User: How can a small protein grip a surface that mixes water-loving charges with hydrophobic patches and exposed loop backbone? That is the problem at this site on an AhpC/TSA family protein.

The target sequence: MKKYSIIFIFLLTIIACNKRKLSEDEEHLNMYFNEKQHTDLSKLNNYFIVVISGNCGSCTEKTIKFLKQLGDRKNYKFSDYKKIVIIPRNNSEVLDSMKNTNIEFIVDEGFELEKYGVNFQRNAFFEFKKSQLFYKDWLYLDNVDTISKKYGFILK

The starting binder, 63 residues long: QEFYFAPTRSDIERFIRWYEEDYLAPQARAPRGSSREARRRQQFNRRARERYRQYLRLLAAMQ

Backbone model:
Amino acid sequence: MKKYSIIFIFLLTIIACNKRKLSEDEEHLNMYFNEKQHTDLSKLNNYFIVVISGNCGSCTEKTIKFLKQLGDRKNYKFSDYKKIVIIPRNNSEVLDSMKNTNIEFIVDEGFELEKYGVNFQRNAFFEFKKSQLFYKDWLYLDNVDTISKKYGFILK
Amino acid sequence: QEFYFAPTRSDIERFIRWYEEDYLAPQARAPRGSSREARRRQQFNRRARERYRQYLRLLAAMQ
């Protein structure tokens, strides 16, 4: 009984720590969007945010392939999700290739998001459900495939 | 088709100047708020300080 009580308390501590980390990321994203993009994220319901860090060209290439599939596909579970991508530099080829999708690109020239603790060393994927940050992961090479499968795609 | 968007030296120097000149000084003069606001400010300060230190190292590596 004492052994299982200690394990239960430890698990509750881990769950609370994870929820606090998500709450911190949510607060920082809210501040960035409110102050720099004049957007109240609390008025959005279900949506994705992808932050491109700029540190890995091959990771970003694969992330862009995932994003194109996410934005091109119609009549699926996430068709009505708003999809926001923050990119640190204007790239007309990338933006033009997705202009006919429901992806909204935000070009954060000068890395202003760094002032809000938003830009990470890796590309980051965020899912918001009912206006709350529900899921966060990193978009590095192998993990992009894992995330893609989670959302119903196979990348080539 | 280059997908590398790393911050330039100018981007890094701009962040460092902002942190030293515009961020630290206002924080030193900030009035006392609620304990919840103080904790939020402390959390934000930790992330800003961590990034500042990382950028100082990166700038040193760029010469």

Advisor: The binder lays its N-terminal loop near the target's Gly54 and Arg89, while two helices face the regions around target Glu24 and Glu114. All structures and binding changes here are computed, with no measurement to confirm them. Each variant is built on and compared with the incumbent, the best design so far.

User: Tell me whether the variant with p.Phe3Pro and p.Asp11Glu gains or loses predicted affinity.

Advisor: It loses predicted affinity. In the starting binder, Phe3 rests against target Gly57, Thr60, Glu61, Ile64 and Val94, and Asp11 forms a salt bridge with target Arg89. Proline lacks the ring's reach and glutamate holds the charge farther out, but the variant has no reliable pose to show which matters.

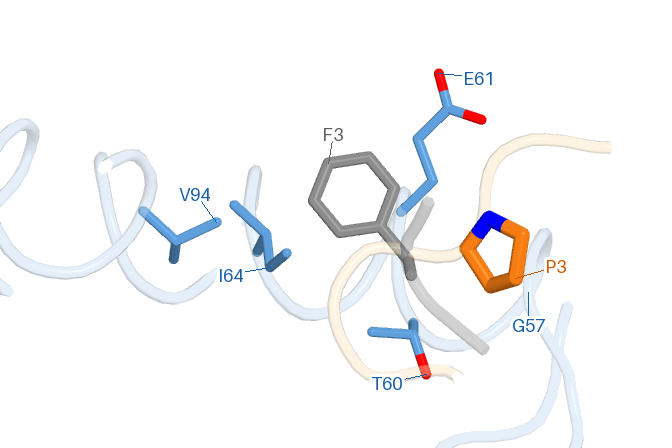
The p.Phe3Pro site near target Thr60, Ile64 and Val94, with the old side chain gray, the new one orange and target residues blue. Here and below, any dashes link polar atoms that lie close in one sampled model; the description keeps to bonds found in a majority of the models.

User: Is predicted binding better after p.Phe44Met and p.Tyr55Trp, or not?

Advisor: Not better; about the same. Binder Phe44 touches target His28, Met31 and Tyr116, whereas methionine keeps only His28. Binder Trp55 gives up tyrosine's hydrogen bond to target Glu114 but stays against it and also reaches Phe111. Losses and gains may cancel, and the starting design stays.

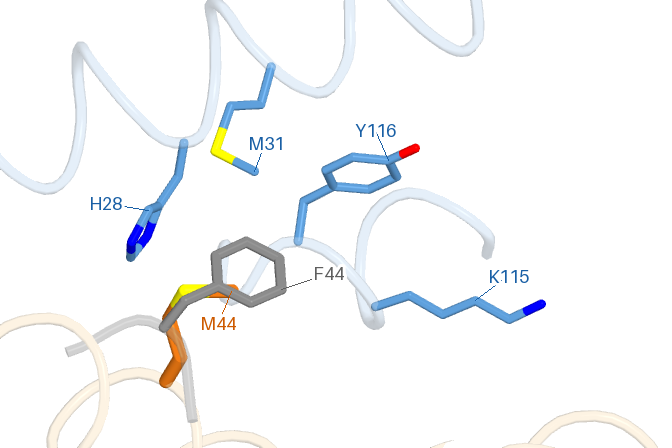
The p.Phe44Met site beside target His28, Met31 and Tyr116.

User: I'm curious whether p.Pro7Met with p.Trp18Gln leaves the target bound more firmly.

Advisor: No, less firmly, by prediction. Binder Pro7 lies against target Phe111, and binder Trp18 against target Lys115. The mutations remove a backbone constraint and a broad aromatic face. Either could matter, but the new placement is too uncertain to tell.

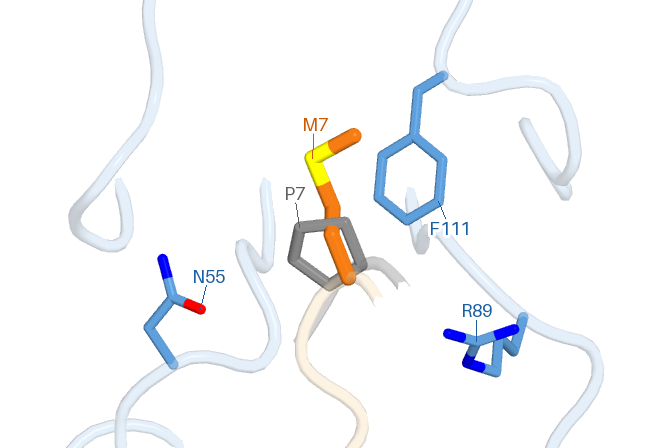
The p.Pro7Met site with target Asn55, Arg89 and Phe111.

User: Classify the predicted effect of p.Ala6Pro with p.Asn45Arg on binding.

Advisor: Greatly increased, so this variant becomes the incumbent. Binder Pro6 keeps alanine's backbone hydrogen bond to target Arg89 but, lacking an amide hydrogen, loses the one to Gly54. Binder Phe3 gains target Glu93, and Phe5 trades target Ile52 for Val94. Neither residue at binder position 45 makes steady contact. Proline may stiffen the loop into a useful shape, though the mutations are not tested separately.

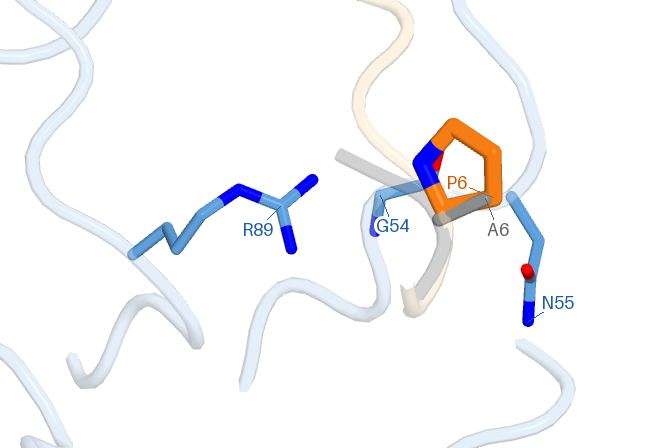
The p.Ala6Pro site beside target Gly54, Asn55 and Arg89.

User: Does the variant with p.Glu2Met and p.Phe15Trp gain or lose affinity?

Advisor: It is predicted to lose affinity. Binder Met2 still touches target Glu93, but the backbone hydrogen bond to Asn91 goes. The larger ring at binder position 15 leaves target Glu114 for Phe111 and Phe120, while binder Arg47 loses its links to target Asp25 and Gly117. The new aromatic packing may come at the expense of those polar contacts.

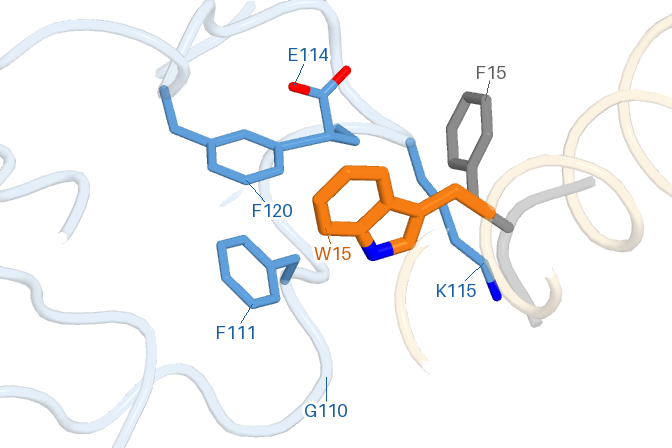
The p.Phe15Trp site among target Phe111, Glu114 and Phe120.

User: Is binding better after p.Phe44Tyr and p.Arg47Gln?

Advisor: No, the prediction is worse. Binder Arg47 forms salt bridges with target Glu24 and Asp25 and hydrogen-bonds to the Gly117 backbone. Shorter, neutral glutamine only grazes Gly117. Binder Tyr44, with its added hydroxyl, also leaves target His28, Met31 and Tyr116 for Gly117. Both lost charge pairing and lost packing could contribute.

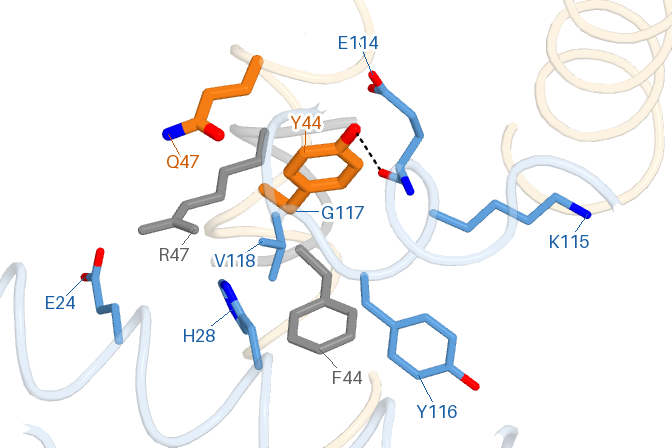
The p.Phe44Tyr and p.Arg47Gln sites near target Glu24, His28, Tyr116 and Gly117.

User: Would p.Phe3Met with p.Pro6Ala hold the target more firmly than the incumbent does?

Advisor: No, far less firmly in the prediction, and no dependable pose emerges. Flexible methionine replaces the binder ring lying against target Thr60, Ile64 and Val94, while alanine frees the backbone near target Arg89. The starting binder has a defined pose with Ala6, which suggests that losing Phe3 is part of the trouble.

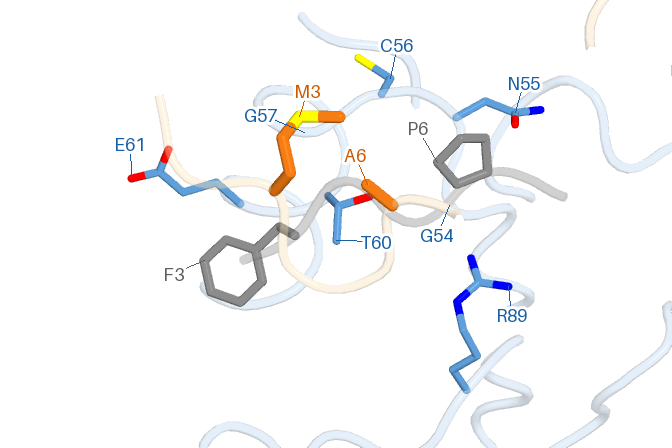
The p.Phe3Met and p.Pro6Ala sites with target Gly54, Thr60, Glu61 and Arg89.

User: How would you classify the effect of p.Phe3His with p.Phe15Leu?

Advisor: Predicted binding is sharply decreased. Histidine offers a smaller, more polar ring to the patch around target Ile64 and Val94, and leucine removes the flat face that binder Phe15 sets against target Glu114. With the pose uncertain, these remain possible explanations only.

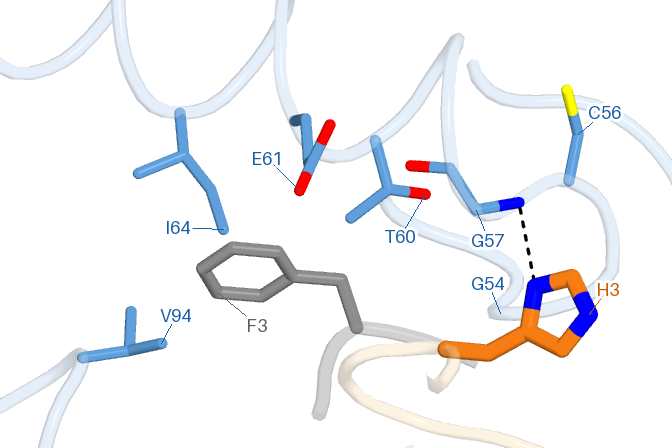
The p.Phe3His site near target Thr60, Ile64 and Val94.

User: Tell me whether p.Phe3Thr with p.Arg47Gln gains or loses affinity.

Advisor: It loses predicted affinity. Binder Thr3 hydrogen-bonds to the target's Gly57 backbone and still touches Thr60 and Glu61, but falls short of Ile64, Glu93 and Val94. Binder Gln47 again lacks arginine's salt bridges. The new hydrogen bond apparently cannot repay the combined losses.

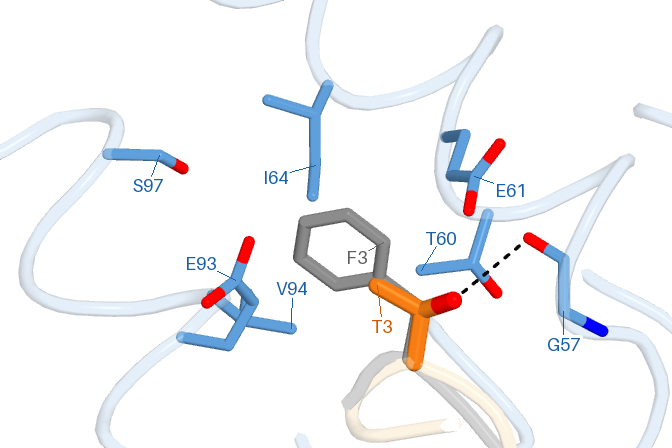
The p.Phe3Thr site with target Gly57, Thr60, Glu61 and Val94.

User: Is binding better after p.Gln43Asp, p.Phe44Met and p.Tyr55Trp, or not?

Advisor: Better, yes, by prediction, and all three are carried forward. This time binder Met44 keeps target His28, Met31 and Tyr116. Binder Trp55 retains target Phe111 and Glu114 without tyrosine's hydrogen bond, and Arg51 gains target Asn119. Yet binder Asp43 loses glutamine's hydrogen bond to target Glu27 and puts negative charge near Glu24. The contacts do not clearly explain the gain, and since the Met44 and Trp55 pair was neutral in the starting binder, context may matter.

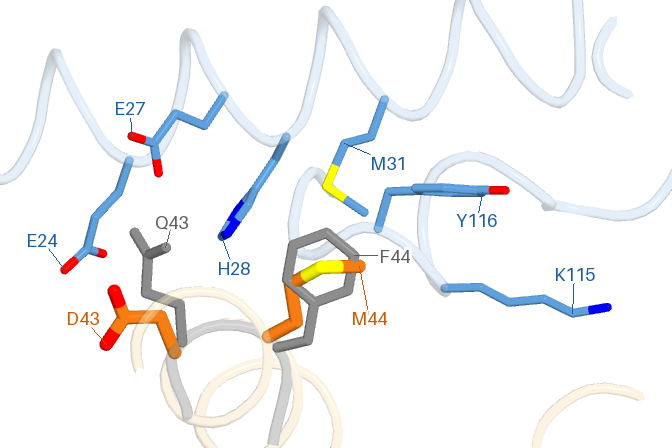
The p.Phe44Met and p.Gln43Asp sites beside target Glu24, Glu27, His28 and Met31.

User: I'm curious whether p.Asp22Glu with p.Asp43Gln leaves the target bound more firmly.

Advisor: Yes, more firmly in the prediction, making this the incumbent. Restored binder Gln43 lies against target Glu24, where aspartate brought like charges together. Relieving that repulsion is a plausible reason. Binder position 22 has no steady target contact before or after, though an indirect contribution cannot be excluded.

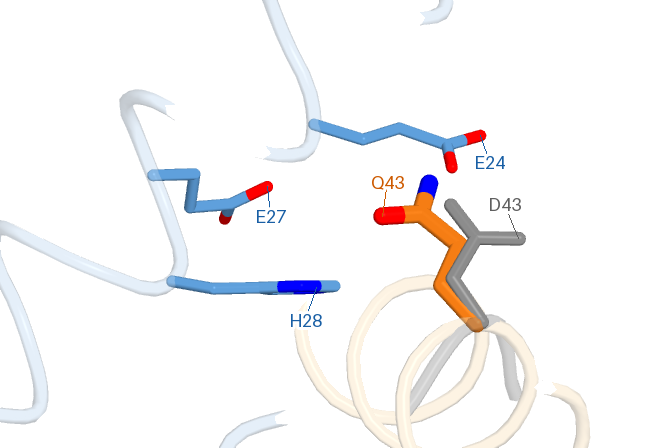
The p.Asp43Gln site near target Glu24, Glu27 and His28.

User: Classify the effect of p.Pro7Ile with p.Arg47Glu.

Advisor: Greatly decreased, as modelled. Binder Glu47 replaces the salt bridges to target Glu24 and Asp25 with a like charge near Glu24. Binder Ile7 keeps target Phe111 and adds Pro88, but the pose shifts, with binder Tyr4 taking over target Thr60 and Glu61 from Phe3. Charge reversal is a likely culprit, though losing proline may also unsettle the loop.

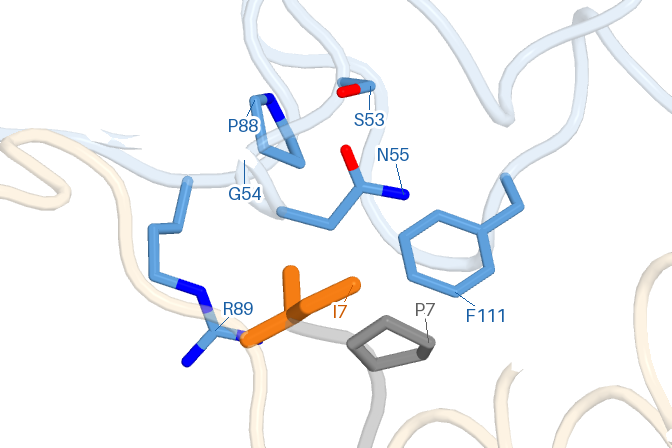
The p.Pro7Ile site beside target Pro88, Arg89 and Phe111.

User: Does the variant with p.Phe3Asn and p.Gln54His gain or lose affinity?

Advisor: It is expected to lose affinity. Binder Asn3 hydrogen-bonds to the target's Gly54 backbone but abandons all of phenylalanine's packing. Binder position 54 only brushes target Gln121 with either side chain, so the vacated patch is the likelier cause.

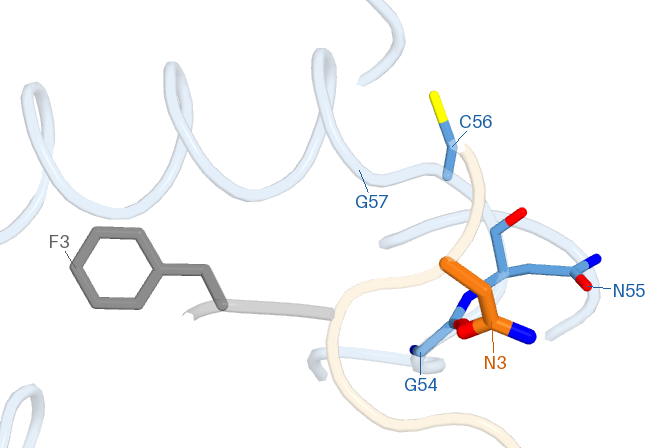
The p.Phe3Asn site near target Gly54, Asn55 and Gly57, with the old binder laid onto the new pose.

User: Is binding better after p.Arg40Phe and p.Arg46His?

Advisor: No, it is predicted to be worse. Binder Arg40 forms a salt bridge with target Glu27. Phenylalanine instead settles against target His28, Met31 and Tyr116, and binder Met44 loses Met31, suggesting competition for that patch. Binder His46 drops arginine's faint contact with target Glu24. Removing positive charge beside this acidic helix probably hurts too.

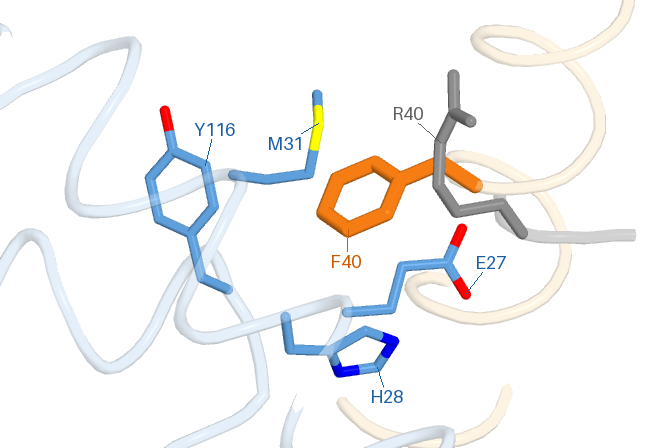
The p.Arg40Phe site with target Glu27, His28, Met31 and Tyr116.

User: Would p.Tyr4Asp with p.Pro6Arg hold the target more firmly?

Advisor: No, less firmly, according to the prediction. Binder Asp4 exchanges tyrosine's packing on target Asn55 for a backbone hydrogen bond to Arg89, and binder Arg6 keeps proline's bond to that residue. However, binder Phe5 loses its backbone pairing with target Gly54, and Phe3 loses target Gly57 and Glu93. The loop may sit less well without its proline or tyrosine.

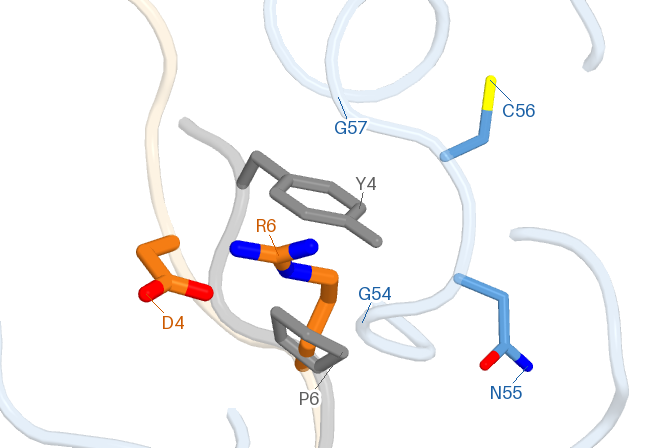
The p.Pro6Arg and p.Tyr4Asp sites beside target Gly54, Asn55 and Cys56.

User: Classify the effect of p.Phe5Leu with p.Trp18His.

Advisor: Predicted binding is strongly decreased. Binder Leu5 keeps the backbone bond to target Gly54 and contact with Asn91, but loses phenylalanine's packing against Ile87, Pro88, Arg89 and Val94. Binder His18 still touches target Lys115, as tryptophan does. That points toward an underfilled space at position 5, without isolating it.

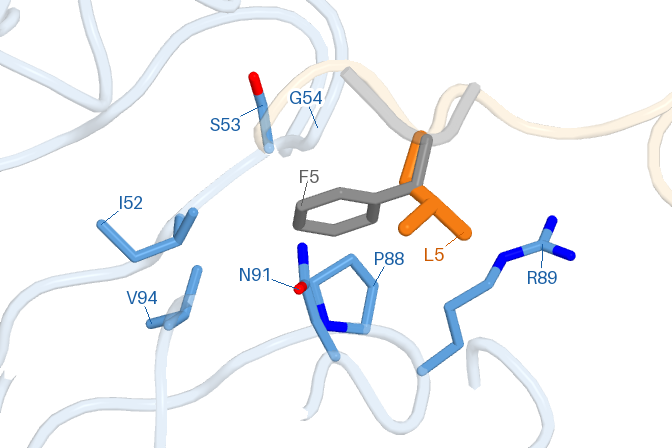
The p.Phe5Leu site among target Gly54, Pro88, Arg89 and Val94.

User: Which design is best overall, and what does this target want?

Advisor: The best carries p.Ala6Pro, p.Asp22Glu, p.Phe44Met, p.Asn45Arg and p.Tyr55Trp. Its modelled interface is confident, and its predicted binding is far better than the starting binder's.

Its sequence: QEFYFPPTRSDIERFIRWYEEEYLAPQARAPRGSSREARRRQQMRRRARERYRQWLRLLAAMQ

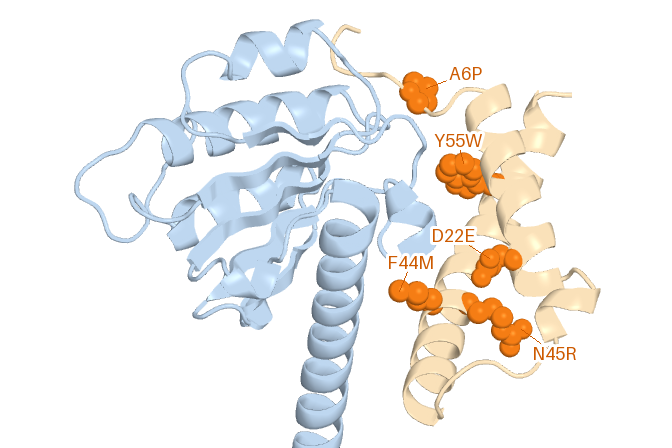
The final complex, with the target pale blue, the binder pale orange and side chains that differ from the start as orange spheres.

The predictions favor a firm binder loop presenting large hydrophobic rings: Phe3 against target Thr60, Ile64 and Val94, and Phe5 against target Ile87, Pro88 and Val94. Prolines at binder positions 6 and 7 suit that loop, while Asp11 pairs with target Arg89.

Along the helices, they favor binder Arg40 facing target Glu27, Arg47 facing Glu24 and Asp25, and a neutral Gln43. Binder position 44 accepts methionine or phenylalanine against target His28, Met31 and Tyr116. Binder Phe15, Trp18 and Trp55 cover the stretch from target Phe111 to Lys115, with Arg51 pairing with Glu114.

Because the mutations come in groups, these individual preferences are inferences. The predictions argue against smaller or polar replacements for the loop's phenylalanines, against trading salt bridges for extra packing, and against negative charge facing target Glu24.